Side-chain changes in a minibinder against a bacterial histone deacetylase domain

The surface that this binder covers on its target, a bacterial histone deacetylase domain-containing protein, consists almost entirely of loops. It presents several arginines, a few aromatic side chains, and a stretch of accessible backbone that includes a proline and a leucine.

Target sequence: MRVPAWFSDAYAPAEVPLLARLGTTARKLERLGLVELSAPQPVTADALAGLHDARYLSAFLDGEEPLASRQGIRWSPAVRDATLAMLGGQLAAVDTALRTGLAMNIARGFHHAVPESGSGFCPLNGLALVAHAHPALRVMVIDCDEHGGNGTEEFAARLPNLSNVSIFGTRFGCRGGVRSWAFQVRAREEGFARYLDALREAEALVDAHRPDLLLYQAGADCHEDDPKSLVGLTTRQLFERDLAVFRIARARRIPLVFVVAGGYQHAERVARLNANTVRAARHVWP

Starting binder: SYLKRYKEFLDEIVALYEKFKRRGRLGSDGLKDFYESNKDIVDNYYRSAKKAAGSDSSDIISFFSLFESKDSEGFNKVRKKYRKSTR

Predicted structure:
Amino acid sequence: MRVPAWFSDAYAPAEVPLLARLGTTARKLERLGLVELSAPQPVTADALAGLHDARYLSAFLDGEEPLASRQGIRWSPAVRDATLAMLGGQLAAVDTALRTGLAMNIARGFHHAVPESGSGFCPLNGLALVAHAHPALRVMVIDCDEHGGNGTEEFAARLPNLSNVSIFGTRFGCRGGVRSWAFQVRAREEGFARYLDALREAEALVDAHRPDLLLYQAGADCHEDDPKSLVGLTTRQLFERDLAVFRIARARRIPLVFVVAGGYQHAERVARLNANTVRAARHVWP
Amino acid sequence: SYLKRYKEFLDEIVALYEKFKRRGRLGSDGLKDFYESNKDIVDNYYRSAKKAAGSDSSDIISFFSLFESKDSEGFNKVRKKYRKSTR
Repeated sequence: MRVPAWFSDAYAPAEVPLLARLGTTARKLERLGLVELSAPQPVTADALAGLHDARYLSAFLDGEEPLASRQGIRWSPAVRDATLAMLGGQLAAVDTALRTGLAMNIARGFHHAVPESGSGFCPLNGLALVAHAHPALRVMVIDCDEHGGNGTEEFAARLPNLSNVSIFGTRFGCRGGVRSWAFQVRAREEGFARYLDALREAEALVDAHRPDLLLYQAGADCHEDDPKSLVGLTTRQLFERDLAVFRIARARRIPLVFVVAGGYQHAERVARLNANTVRAARHVWP
Repeated sequence: SYLKRYKEFLDEIVALYEKFKRRGRLGSDGLKDFYESNKDIVDNYYRSAKKAAGSDSSDIISFFSLFESKDSEGFNKVRKKYRKSTR
């Protein structure tokens, strides 16, 4: 079965290389017959209202420096439009997963964006947006990007329905806190068993907190060949990670949305790893 | 604590530098090459660590200044001392 996936060309402007590679992934996934693509409407101002601090949101939407580029990508209308499209896709993917059990947004989750500012190439937090837009749902993020979800952690302290579990090699300020659990594992040095232990802790947290919806940051940047990876997973281990996360959701009949998240190898190599993540989802989700 | 946040910053930067060094050639300007290739990450780590440390950020600021001044000798002294202290 093809995985329902959200993507549009607005996600991947050619002039922004960190985002353009999302298009490489989307084309590969479609060409391989792994996904069924739908294009979202951009997120509305009403859906964003009250998530980020009003001063920052206004500055980002209007391109007002220095705040508009504080996230680390030089601001342009293309960056704004890509951000709004990906956030729209995030909400559309959630609506799909609540009906069918599984969806993908071929996007970044933007887990480094904090309430008052962008950070770490993350303009507006797409994971926190889900909890903000669905205050009646208990939303838990399982964040397996190489970099800890510090922005999502800050939002979890503000949003009573948001929980964050981050497993990373690079902390990026993610320390745990209110409704946020942080597990630093450098599997190349410590062994993959230590990484599996962290996934079992995430599973225990799912059981303890009983979320209505899981959001999965399926970062390819944990791969051993990724220049930014300190986790250091082999291709097989990365696939085993994805199977484990998908099984947590499926065994409990919890709807799941996953995103591409980070990945800094050559775009085609990242796209191949992203395809393996989708294959893991199809393995678990008939 | 304050000291824990500084050590976290050191740990992240030193680990990334060691990975970068393993994957590529570093000339006599190794710190410059590292920073230019990883400026976006290093600057974001700095801002994150400084925010988390609050008023106790002087060591974080001092360490980051080594990148701005291109002080390879200073960086290597801190890196080597840190690696010995974590064994």

The binder has 87 residues, and every residue numbered above 100 belongs to the target. Binder helix 1 runs past R171, R175 and R186 to the loop spanning E224 to L230, while helix 2 lies against F121, H147 and F172. All structures and shifts in binding described here are computational predictions, not observations. Each mutant is made from, and compared with, the incumbent, meaning the best design so far.

Mutant 1. After F20Q and R23H, predicted binding improves. In helix 1, F20 has no stable contact with the target, whereas Q20 hydrogen-bonds to the backbone of P227. H23 gives up the arginine's contacts with P227 and the D225 backbone, although the binder's R25 now rests on P227. The new hydrogen bond may outweigh the loss, but neither change is tested alone. Both are carried forward.

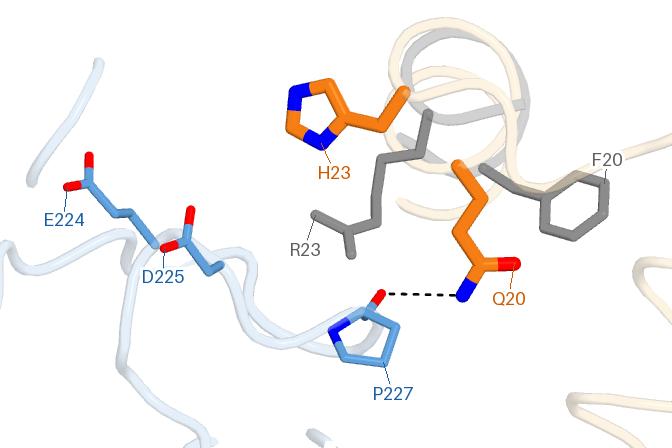
F20Q and R23H, with old side chains in gray, new ones in orange, and target residues E224, D225 and P227 in blue. Each close-up shows one of several predicted models, with close polar atoms joined by dashes; the text counts only contacts that most of the models share.

Mutant 2. Introduce A15Y and L16Y, and the result is a steep decline in predicted binding. In the incumbent, both helix 1 residues lie against L230, and L16 also touches K228. The mutant cannot be placed reliably on the target, so crowding by two large rings is only an inference. The incumbent stands.

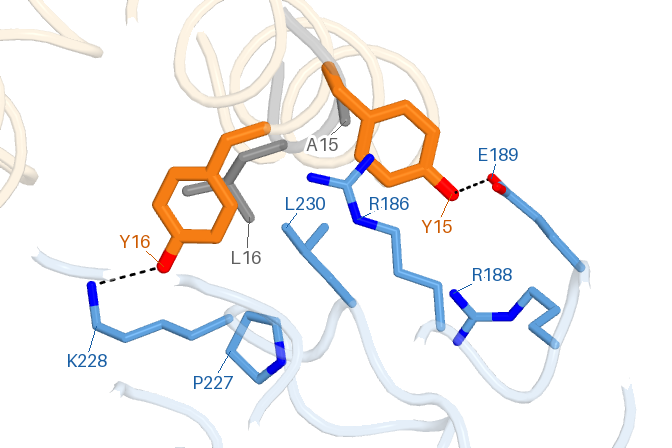
A15Y and L16Y, shown with target residues including R186, K228 and L230.

Mutant 3. The grip of the K19M, R25E mutant is predicted to be far looser than before. K19, in helix 1, hydrogen-bonds to the backbone of E224, D226 and S229, and R25, in the following loop, leans on P227. No dependable bound arrangement emerges for the mutant. Methionine cannot donate those hydrogen bonds, a plausible cause, though the glutamate may contribute. Neither change is kept.

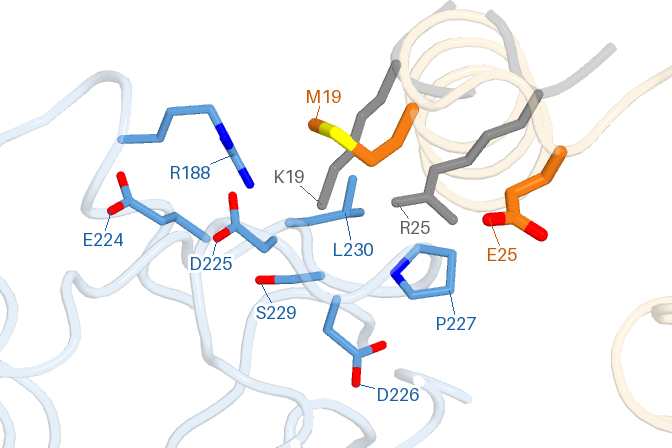
K19M and R25E beside target residues E224, D226, P227 and S229.

Mutant 4. Modelled binding improves after E12D. The shorter helix 1 side chain retains the contacts with T170, Q184 and the R171 backbone, and adds a salt bridge to R186 and a hydrogen bond to the F172 backbone. Since the charge is unchanged, the benefit probably comes from better placement of the carboxylate. This mutant becomes the incumbent.

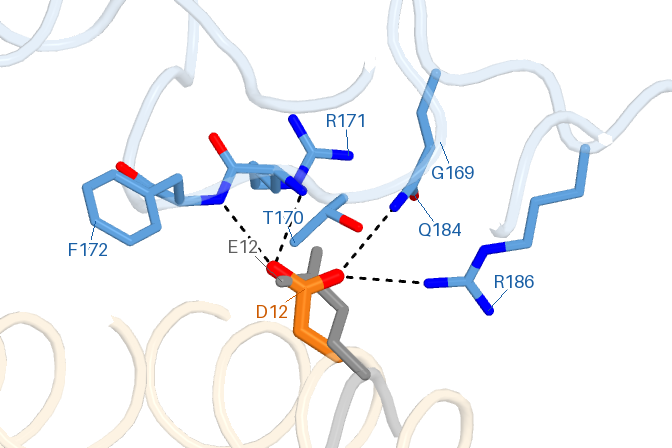
E12D among target residues T170, R171, F172, Q184 and R186.

Mutant 5. Make the changes E8D and R25L, and computed binding improves. In helix 1, E8 forms salt bridges with R171 and R175, while D8 pairs with R171 alone. L25 takes over the loop's contact with P227, where a nonpolar side chain should suit the proline ring. Elsewhere, Y45 gains a hydrogen bond to the G173 backbone. The credit cannot be apportioned, and both changes are retained.

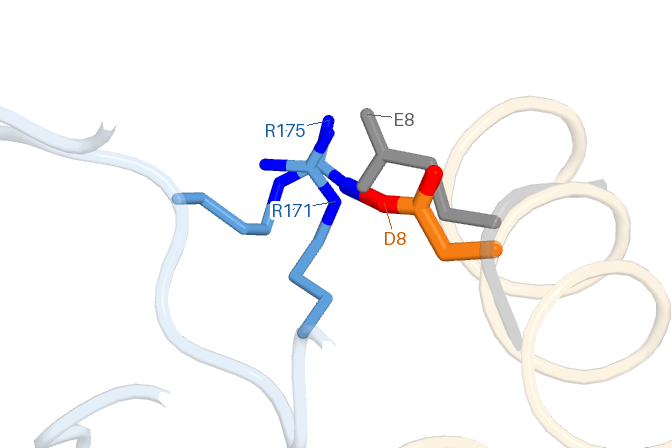
E8D with target residues R171 and R175.

Mutant 6. With K4W, D11Q and Y45V, the expected hold on the target is much weaker. Position 4 makes no lasting contact in either form. Q11 only grazes R186, where D11 forms a salt bridge, and V45, in helix 2, loses the tyrosine's contacts with F172 and G173. Removing a charge that complements the target may be costly, but the three effects cannot be separated. All three changes are dropped.

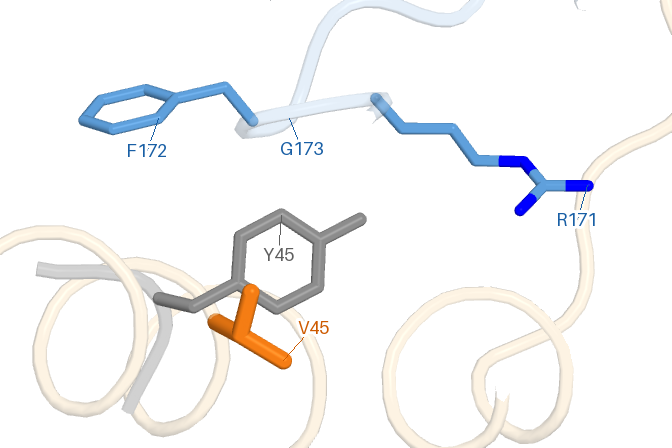
Y45V with target residues R171, F172 and G173.

Mutant 7. Binding after R5E, H23M and Y45S is predicted to improve. E5 makes no stable contact but removes a positive charge from beside R175. M23 settles against P227, which H23 does not engage, and S45 only brushes F172. Meanwhile, D11 and D12 both gain salt bridges to R171. Reduced repulsion and added packing may each help. The tyrosine is evidently dispensable in this combination, so its loss need not explain mutant 6. All three changes enter the incumbent.

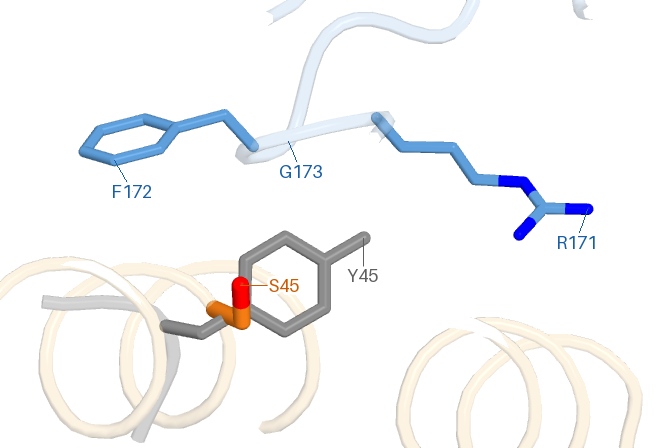
Y45S with target residues R171, F172 and G173.

Mutant 8. Introduce L16A and I41R, and modelled binding declines. A16 loses the leucine's contact with K228 and scarcely reaches L230. In helix 2, R41 trades the isoleucine's packing against H147 and F172 for hydrogen bonds to T170 and the K228 backbone. The salt bridges from D11 and D12 to R171 also disappear. The new polar contacts apparently do not repay these losses, and the incumbent remains.

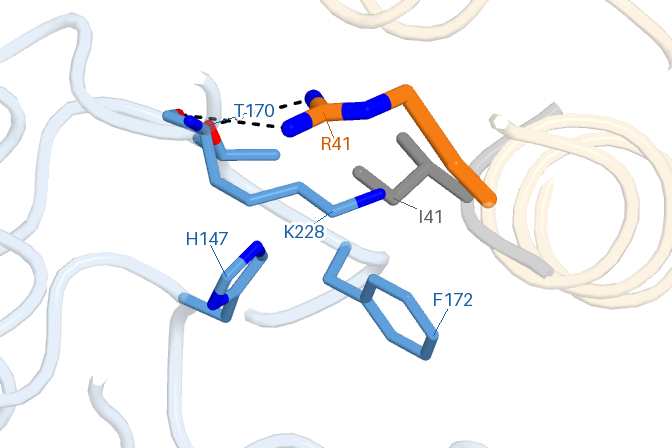
I41R among target residues H147, T170, F172 and K228.

Mutant 9. The D12Q, A49D mutant has a far looser computed grip. Q12 touches T170 and still bonds to the R171 backbone, but it lacks the aspartate's salt bridges to R171 and R186 and its hydrogen bond to Q184. Position 49, in helix 2, goes from a marginal contact with R175 to none. Neutralizing position 12 is the likelier cause, although it is not isolated. Both changes are discarded.

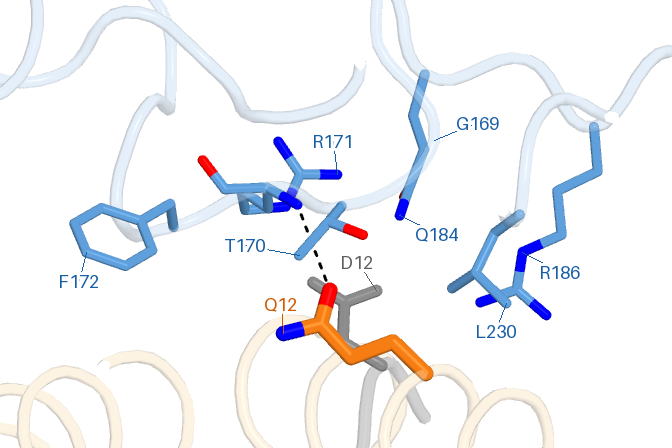
D12Q among target residues T170, R171, Q184 and R186.

Mutant 10. Predicted binding deteriorates sharply after A15D and L16F. D15 forms a salt bridge with R186 and F16 still meets K228, but neither keeps its predecessor's contact with L230. D11 loses its bridges to both arginines, and D12 its bridge to R171. The added acid may compete with an existing charge network while the pair spoils the fit around L230. The incumbent is unchanged.

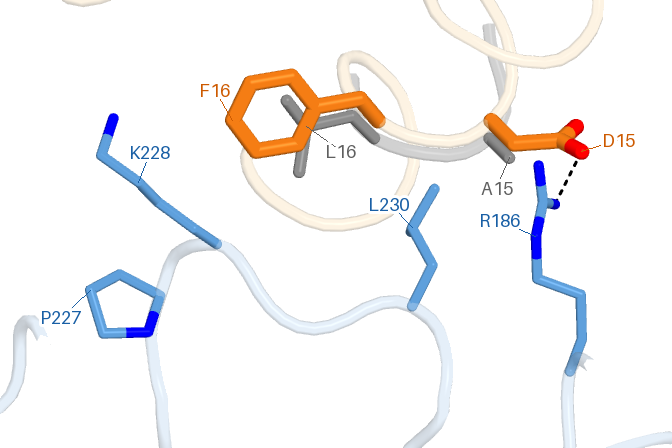
A15D and L16F with target residues R186, P227, K228 and L230.

Mutant 11. Combine D8L with D12L, and what follows is a large drop in expected binding. Both aspartates pair with R171, and D12 also engages Q184 and R186. Neither leucine finds a stable contact, the bridge from D11 to R171 is lost, and the binder shifts on the target. Leucine resembles aspartate in shape but has no charge, which suggests that the carboxylates hold helix 1 in position. Neither change is adopted.

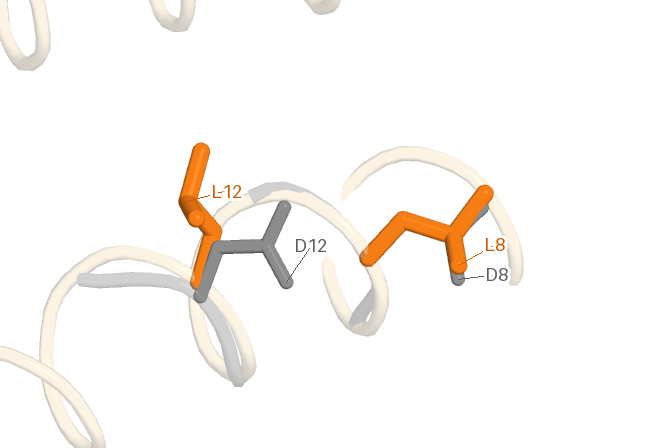
D8L and D12L, with the old binder superimposed on the new pose.

Mutant 12. The modelled grip of the D12Y mutant is far looser than the incumbent's. Y12 lies against T170 and L230 but forfeits the aspartate's salt bridges and hydrogen bonds. Its neighbors D8 and D11 lose their bridges to R171 as well. This single change suggests that D12 organizes the whole acidic cluster, a role that aromatic packing does not fill. D12 stays.

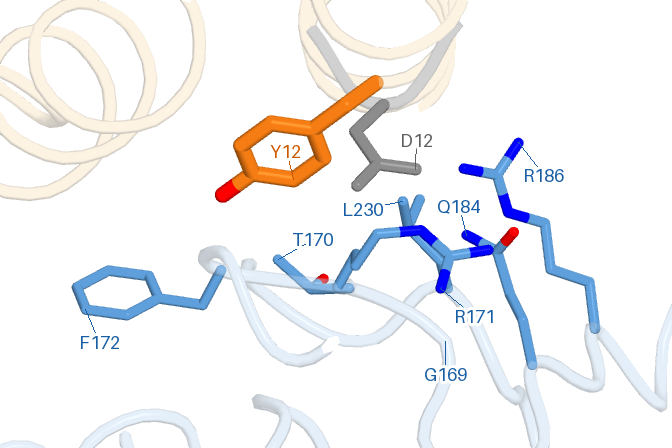
D12Y among target residues T170, R171, R186 and L230.

Mutant 13. After D12Y and L16F together, computed binding deteriorates greatly. Y12 exchanges the aspartate's polar network for contact with T170, while F16 keeps K228 but loses L230. Farther along helix 1, Q20 loses its hydrogen bond to P227. A second aromatic ring thus appears unable to compensate for the missing carboxylate, and the pair is set aside.

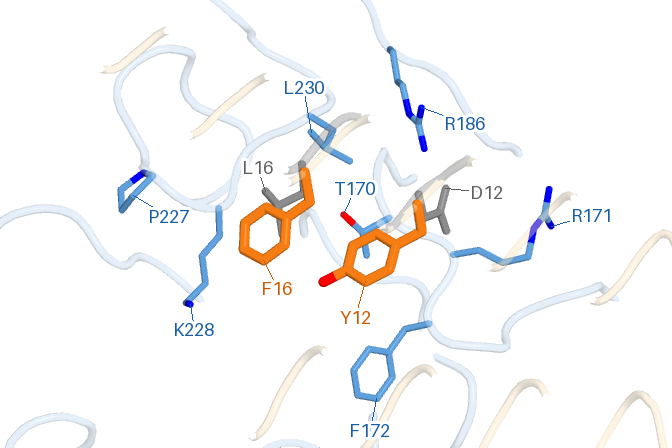
D12Y and L16F with target residues T170, R171, K228 and L230.

Mutant 14. Introduce D11W and A49Y, and the prediction is a decline in binding. Whereas A49 hardly reaches R175, Y49 lies against R171, F172 and G173 and hydrogen-bonds to the G173 backbone. W11, however, replaces salt bridges to R171 and R186 with a glancing contact to R186, and the bond between S48 and R175 is lost. The missing charge may outweigh the new packing, leaving the value of A49Y alone unknown. The incumbent is retained.

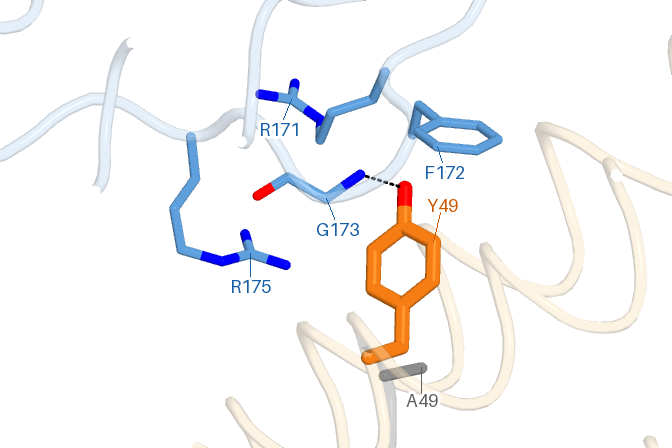
A49Y with target residues R171, F172, G173 and R175.

The best design of the series is mutant 7, which is predicted to bind far better than the start and has a confidently modelled interface. It differs from the start by R5E, E8D, E12D, F20Q, R23M, R25L and Y45S.

Final binder: SYLKEYKDFLDDIVALYEKQKRMGLLGSDGLKDFYESNKDIVDNSYRSAKKAAGSDSSDIISFFSLFESKDSEGFNKVRKKYRKSTR

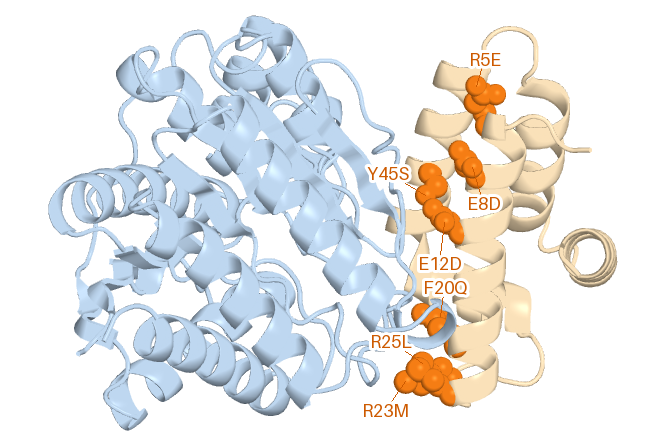
The final complex, with the target in pale blue, the binder in pale orange, and side chains that differ from the start as orange spheres.

The predictions favor an acidic face on helix 1, with aspartates at positions 8, 11 and 12 engaging R171, and the latter two also reaching R186. The evidence is clearest at position 12, where single changes place aspartate above glutamate and far above tyrosine. The other preferences are inferred from combined changes. Against L230, the favored pair is a small A15 and an aliphatic L16. The adjoining target backbone suits hydrogen-bond donors, K19 and Q20, while P227 accommodates the nonpolar M23 and L25. On helix 2, the favored design keeps a hydrophobic I41 against H147 and F172 and needs no ring at position 45. The predictions argue against neutralizing the acidic cluster, putting bulk or charge at position 15, enlarging or shrinking L16, removing the amine of K19 and, more tentatively, placing a positive charge beside R175.